The target is a regulator of polyketide synthase expression from Mycolicibacterium chitae, possibly a single domain of that protein.

Target sequence: MLGPLALDSPEAERLRSTLRAYYACGGSKVAASSTLLVHEKTVAYRLRQASRQLGVSIDDHRVDTEAALSVLSVMR

Starting design, an 80-residue minibinder: SEAAEKARAALEAAKKGDTKAQAKATVELILILLSKGSSAVSLFPEPIRKLKDGPQPDLYKEMIKLFKKTDPDYAKFLLQ

Modelled complex:
């Protein structure tokens, strides 16, 4: 079972980075996989896990989630 | 969108090292997310609590100060 997406853990960081790339690529798993240099199946798996932790589809509230993730990247 | 605008303002403030502006933009984003019931707001409580003991303790202080004025219940939630 994955921990919360907001945690400071390597697994959570992989999910956040994948979600940011996915949004930056306009919701394209193919483009995100190229940017991250991982297989599309890895992107799909990570997006599924991010969706489970958020409790909603990652395509719902996309703008809000992207905004939140970007602000979090500058909070240390 | 309004959320995107606040996020851009927070990033600009962070680049400048303007802690008060960063806090203001971040608090405004969170208040927008709270007002619309956005699940994205759930991403913030743990990172904010961790700011207290991190390299940006002034950011934490400014955000808590602003939340006490704008949403006292949320401030109480963060301080648990």
């Amino acid at each position: 079972m994955l921990g919360p997406l907001a945690l400071d853990s390597p697994e959570a960081e992989r999910l956040r980075s994948t979600l940011r790339a996915y949004y930056a690529c306009g919701g394209s798993k193919v483009a995100a996989s190229s940017t991250l240099l991982v297989h599309e199946k890895t992107v799909a798996y990570r997006l599924r896990q991010a969706s489970r932790q958020l409790g909603v589809s990652i395509d719902d509230h996309r703008v809000d989630t992207e905004a939140a993730l970007s602000v979090l990247s500058v909070m240390r | 969108s309004e959320a995107a605008e606040k996020a851009r303002a927070a990033l600009e403030a962070a680049k400048k090292g303007d802690t008060k502006a960063q806090a203001k933009a971040t608090v405004e984003l969170i208040l927008i997310l709270l007002s619309k019931g956005s699940s994205a707001v759930s991403l913030f409580p743990e990172p904010i609590r961790k700011l207290k003991d991190g390299p940006q303790p002034d950011l934490y202080k400014e955000m808590i100060k602003l939340f006490k004025k704008t949403d006292p219940d949320y401030a109480k939630f963060l301080l648990q």

The site is a largely nonpolar helical surface, including target A67, A68, L69, V71, L72, V74 and M75, bordered by acidic D64 and loop residues L5, A6 and R76. The binder meets it mainly through helices 1 to 3. All structures and outcomes here are computed predictions of the interface, not measurements. Each candidate is compared with the parent sequence, the best design up to that point.

## Candidate 1

With L11Q+S39D+L43V, the binder is expected to bind less tightly. In helix 3, V43 reaches target L2 and A6 instead of the leucine cluster L5, L54, L69 and L72, while D39 trades target V56 for M1. Q11, in helix 1, loses target S70, and the pose shifts. Valine may be too short to anchor in the cluster.

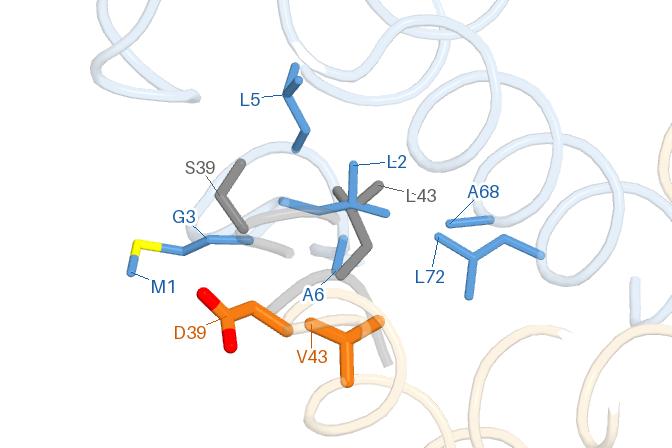
L43V and S39D near target M1, L2, L5 and A6, with old side chains gray, new ones orange and target residues blue. In every panel, a dashed line is a polar contact in that particular model; the text counts only contacts that most of the models share.

## Candidate 2

Against the target, S39P+L43M+E46G makes for a better predicted binder. P39 keeps target V56 and adds H61, and proline plausibly suits the start of helix 3. M43 exchanges target L5 and L54 for T65. G46 forms a backbone hydrogen bond with target A6, where glutamate had no stable contact. All three changes enter the parent sequence.

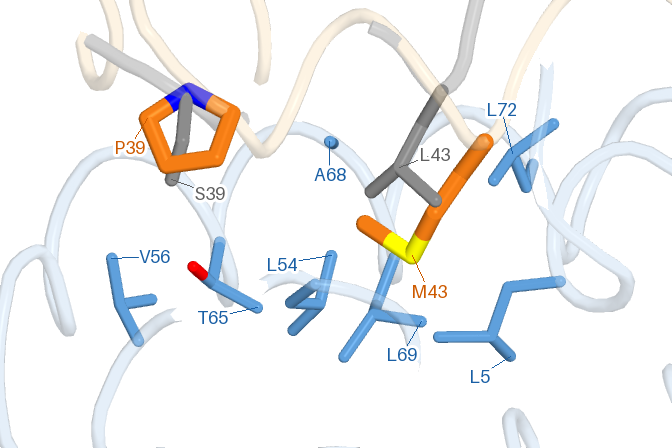
L43M and S39P beside target V56, T65, L69 and L72.

## Candidate 3

For the M43K+F44V variant, the modelled interface binds far worse, and no reliable pose emerges. In the parent sequence, M43 contacts target T65, L69 and L72, and F44 covers A68, L72 and M75. Burying a charge while removing an aromatic ring probably undermines this hydrophobic core.

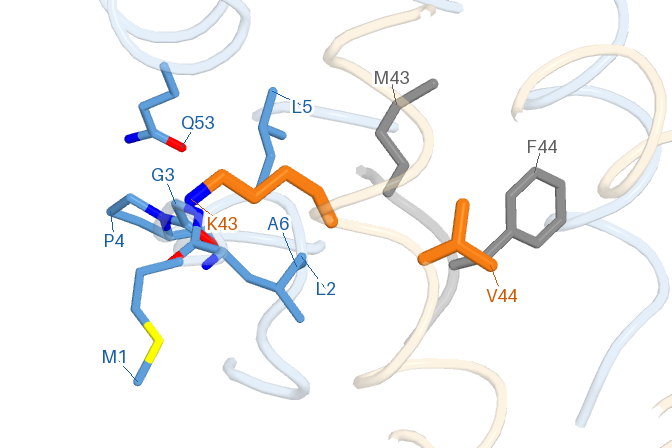
M43K and F44V, overlaid on the parent sequence's pose, near target L2, L5 and A6.

## Candidate 4

Variant I48E+M63E shows a large predicted loss in affinity and cannot be placed with confidence. Binder I48 (helix 3) and M63 (helix 4) only graze target M75, so lost contacts explain little. The two new charges may disturb the binder's own packing.

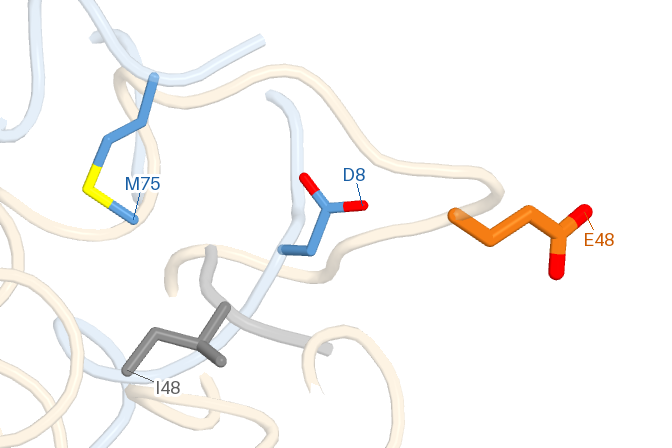
I48E, overlaid on the parent sequence's pose, near target D8 and M75.

## Candidate 5

The M43L+G46F+Q56K variant's engagement with the target is predicted to strengthen. L43 regains the full leucine cluster. F46 replaces the hydrogen bond to target A6 with packing against L7, and binder loop residue 56 moves its hydrogen bond from the backbone of target R76 to that of V74. Broader nonpolar coverage may outweigh a few losses elsewhere. This becomes the parent sequence.

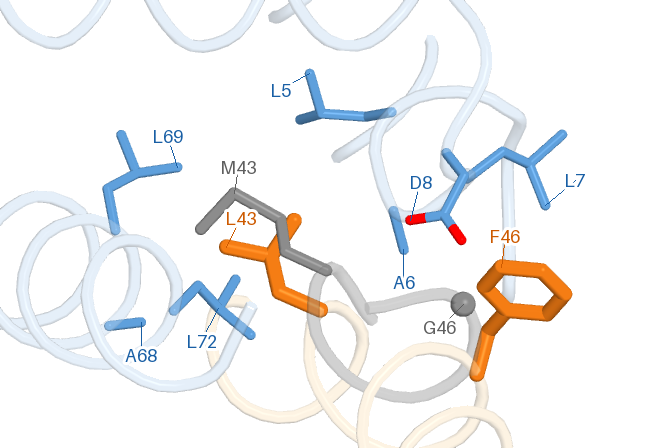
M43L and G46F beside target L5, L7, L69 and L72.

## Candidate 6

With S42I+L43F+I48Y, the binder is expected to bind much less tightly. I42 packs against target L54, which serine only brushed, F43 adds T65 to the leucine cluster, and Y48 stays marginal to M75. These contacts do not account for the loss, though three larger side chains could crowd helix 3.

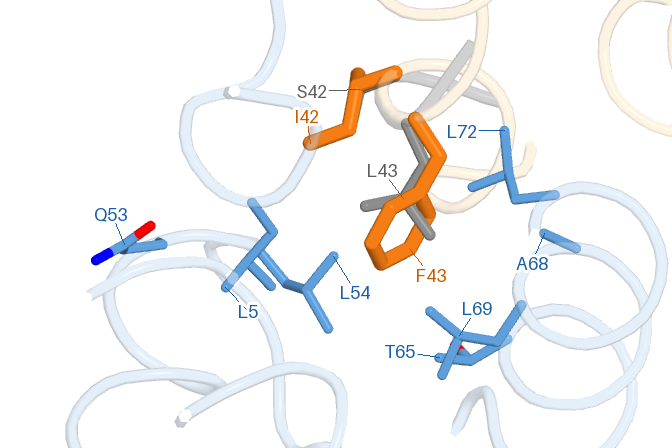
L43F and S42I beside target L5, L54, T65 and L69.

## Candidate 7

S38G+F44W makes for a worse binder in the prediction. Glycine in the loop before helix 3 gives up serine's hydrogen bond to target D64. W44 reaches the same target residues as phenylalanine (A68, V71, L72 and M75), while binder L43 loses L54. The larger ring apparently offers nothing to offset the missing bond.

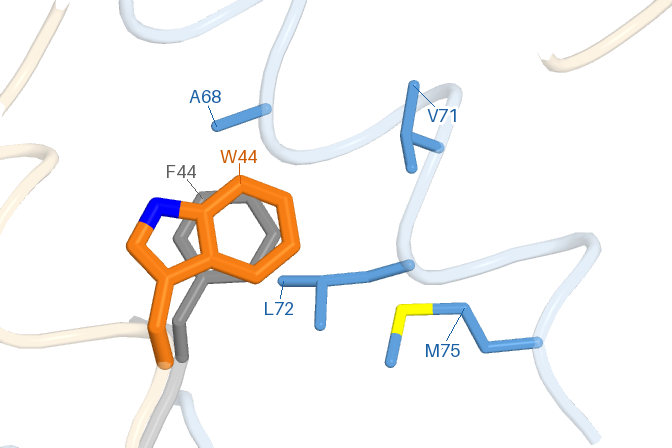
F44W against target A68, V71, L72 and M75.

## Candidate 8

For L33Q+K50N, the computed interface binds far worse, with no dependable pose. In the parent sequence, L33 of helix 2 rests against target D64, and K50 of helix 3 forms a salt bridge with target D8. Neutral amides would weaken the nonpolar packing and remove the charge pair, and either could matter.

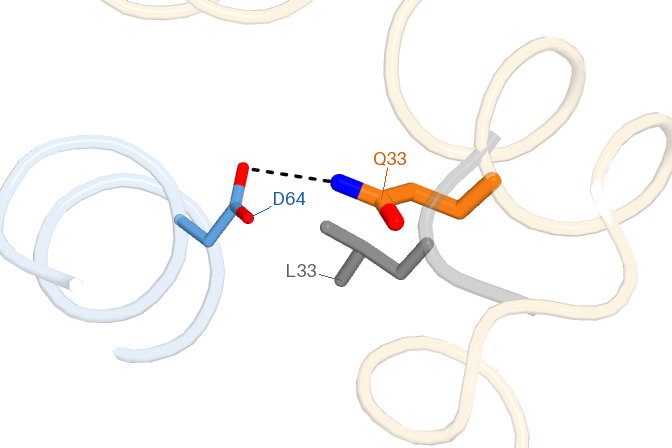
L33Q beside target D64.

## Candidate 9

Variant S1Y+A4L+L51I gives a large predicted loss in affinity, and its placement is uncertain. At the binder's N-terminus, S1 and A4 lie only lightly against target V63, and bulkier residues may not fit there. L51 packs against target M75 from helix 3, where β-branched isoleucine may sit less well.

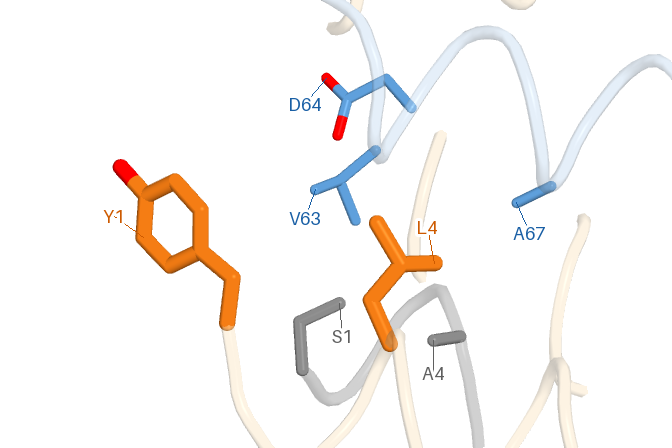
A4L and S1Y near target V63, D64 and A67.

## Candidate 10

The Q22M+S38N+F46G variant's modelled engagement fades sharply. In helix 2, M22 replaces a hydrogen bond to the target V74 backbone with packing against V74 and M75. N38 leaves target D64 for H61, and G46 loses target L7 without recovering its earlier bond to A6. Losing both holds probably outweighs the new packing.

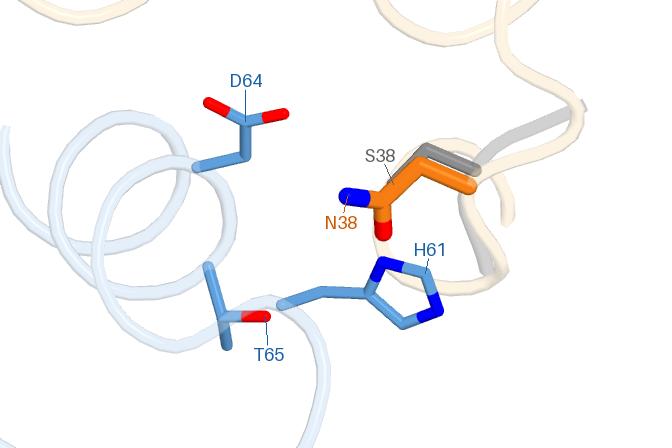
S38N near target H61, D64 and T65.

## Candidate 11

With I32V+P39S+S42D, the binder is expected to bind less tightly. Proline's packing against target V56 and H61 gives way to glancing contacts from serine, a plausible cause. Binder position 42 remains peripheral, moving from target L54 toward A6, and position 32 has no persistent target contact before or after.

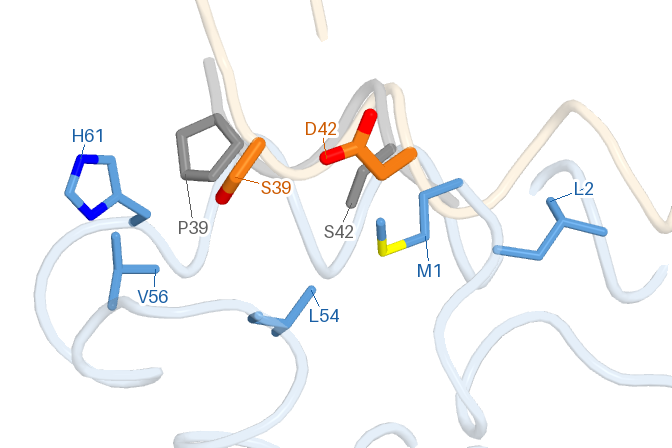
P39S and S42D near target L54, V56 and H61.

## Candidate 12

S1Y+F46L+P47D makes for a much worse predicted binder, without a trustworthy pose. In the parent sequence, F46 lies against target L7 and P47 against A6 and L72. Aspartate would put a charge on this nonpolar patch, near acidic target D8. S1Y, shared with candidate 9, may also contribute.

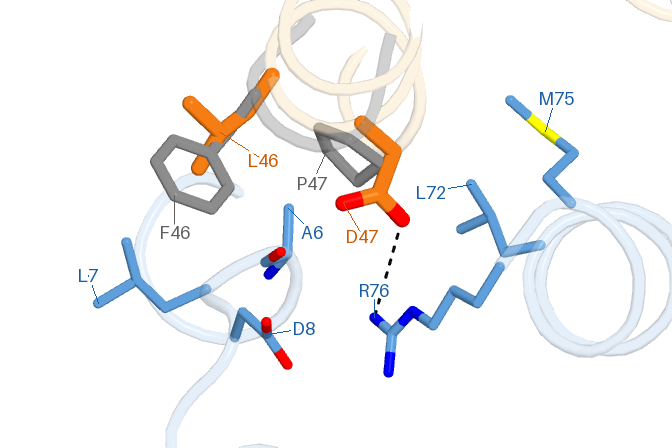
P47D and F46L near target A6, L7, D8 and L72.

## Candidate 13

For L43I+F44L, the interface is predicted to bind worse. I43 gains target A68 but loses L5 and L72, and L44 loses L72 and M75. Both remain hydrophobic, yet neither reaches target L72, which suggests that shape matters here as well as nonpolar character.

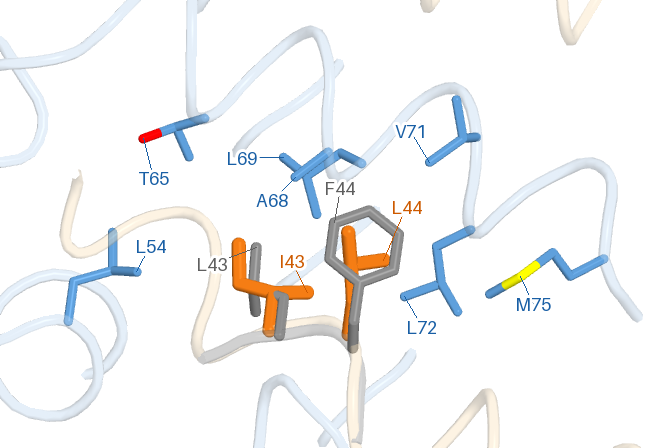
L43I and F44L beside target L54, A68, V71 and L72.

## Candidate 14

Variant L29Y+P39M+S42M shows a large computed loss in affinity and no well-defined pose. In the parent sequence, L29 of helix 2 fits against target A67 and V71, where tyrosine may be too large. M39 also removes the proline that meets target V56 and H61, and M42 adds bulk near target L54.

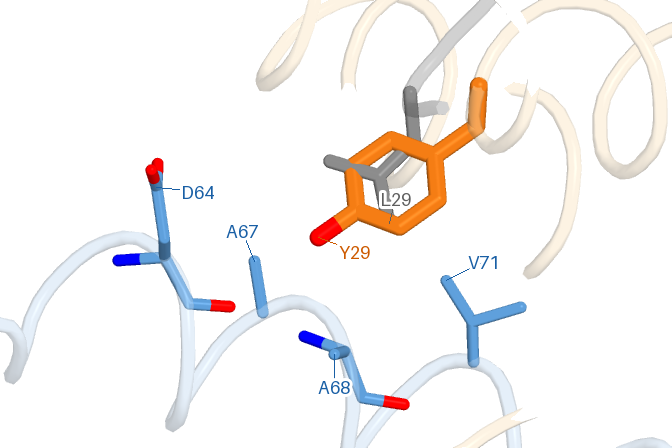
L29Y near target A67, A68 and V71.

## Candidate 15

The A3Q+Q22F variant's engagement with the target is predicted to intensify. In helix 1, Q3 packs against target V63 and hydrogen-bonds to D64, which alanine scarcely reached. F22 gives up glutamine's hydrogen bond but covers target V71, V74 and M75, although binder L11, L29 and F44 lose V71. A donor beside the carboxylate and a ring on the nonpolar patch both seem well matched. The parent sequence takes both changes.

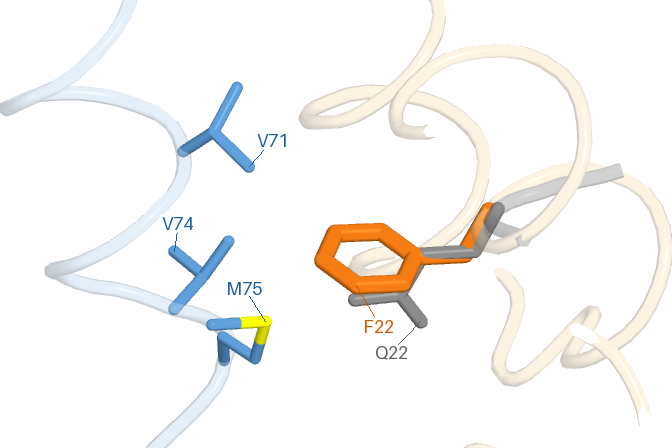
Q22F against target V71, V74 and M75.

## Candidate 16

With S42M+L43M+L79E, the binder is expected to bind much less tightly. M42 gains target L2, but M43 exchanges L5 and L54 for T65 and L72. Binder position 79, in helix 5, has no lasting target contact in either form, so any effect of its new charge is probably indirect.

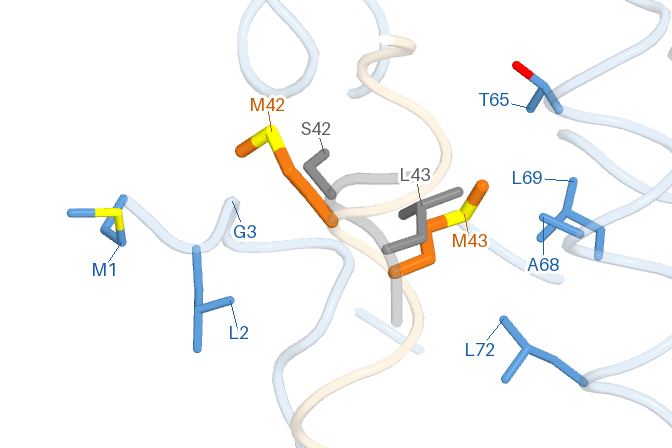
L43M and S42M near target L2, T65, L69 and L72.

## Candidate 17

Q3T+A40N+L51M makes for a much worse binder in the model. T3 keeps the hydrogen bond to target D64 but loses V63, and M51 still meets target M75. N40 bonds to target T65 instead of resting on D64, and binder S38 loses its bond to D64. The larger residue at 40 may disrupt this polar network.

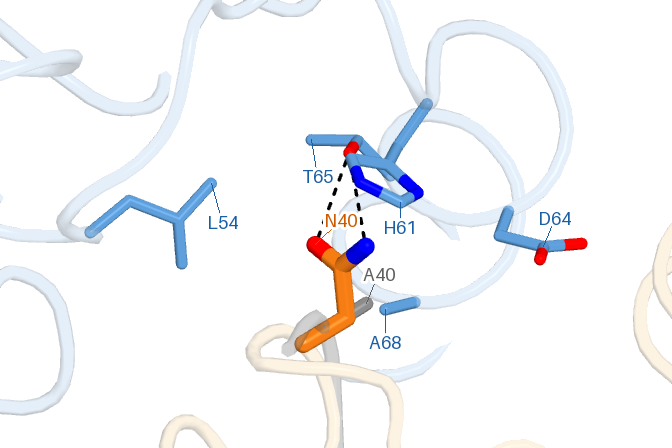
A40N near target H61, D64 and T65.

## Candidate 18

For S42M+L43M+F46G, the predicted interface binds worse. M42 meets target Q53 and L54, while M43 loses L54 and adds R16 and T65. G46 trades target L7 for the backbone bond to A6, and binder K56 loses its hydrogen bonds. The decline is smaller than in candidate 16, suggesting that L79E costs more than F46G alongside these methionines.

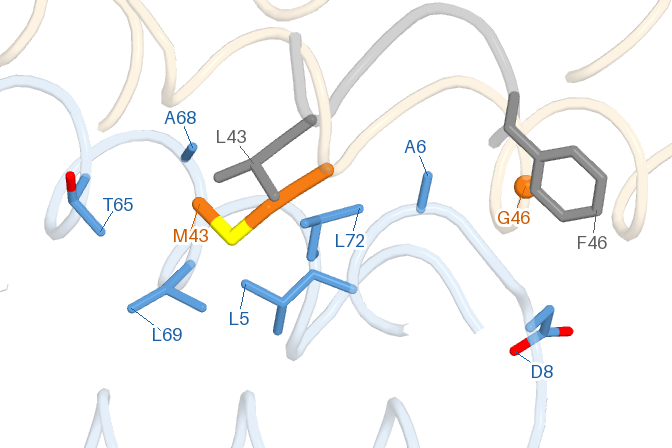
L43M and F46G near target L5, A6, T65 and L69.

## Candidate 19

Variant L43F+L51I gives a large predicted loss in affinity. F43 adds target L2, T65 and L72, and I51 retains M75, but binder P39, P47 and K56 lose contacts with target V56, R76 and V74, respectively. As in candidate 6, the ring may be too bulky despite its wider reach, although L51I also appears in candidate 9.

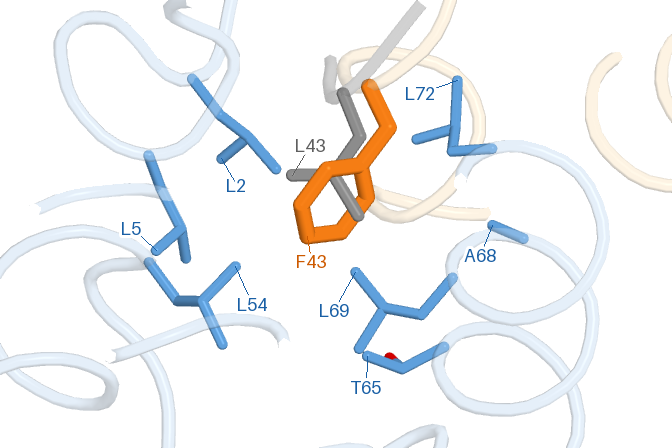
L43F among target L2, L5, L54, L69 and L72.

## Final design and target preferences

Candidate 15 is the best design overall, with a confidently modelled interface and far better predicted binding than the start. Its net changes are A3Q+Q22F+S39P+E46F+Q56K.

Final sequence: SEQAEKARAALEAAKKGDTKAFAKATVELILILLSKGSPAVSLFPFPIRKLKDGPKPDLYKEMIKLFKKTDPDYAKFLLQ

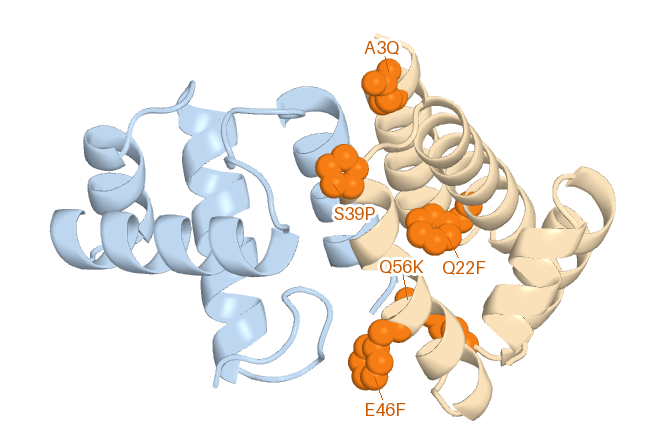
The final complex, with the target pale blue, the binder pale orange and side chains that differ from the start as orange spheres.

Because changes always came in groups, preferences at single positions are inferences. The predictions favor a closely fitted hydrophobic core on binder helix 3: leucine at 43 for target L5, L54 and L69, and phenylalanine at 44 for A68, L72 and M75. Methionine at 43 appears in one improvement, but the later ones use leucine. Further nonpolar coverage comes from binder F22 on target V71, V74 and M75, F46 on L7, P39 on V56 and H61, P47 on A6 and L72, and L51 on M75.

At the rim, the predictions favor binder Q3, K36 and S38 as polar partners for target D64, with L33 and a small A40 alongside. Binder K50 pairs with target D8, and K56 bonds to the backbone of V74 and M75.

They disfavor aromatic, β-branched or charged residues at binder position 43, replacement of F44 or S38, added bulk at 29, 40 or 42, and acidic residues at 47 or 48. For this target, a close fit appears to count for more than extra contacts.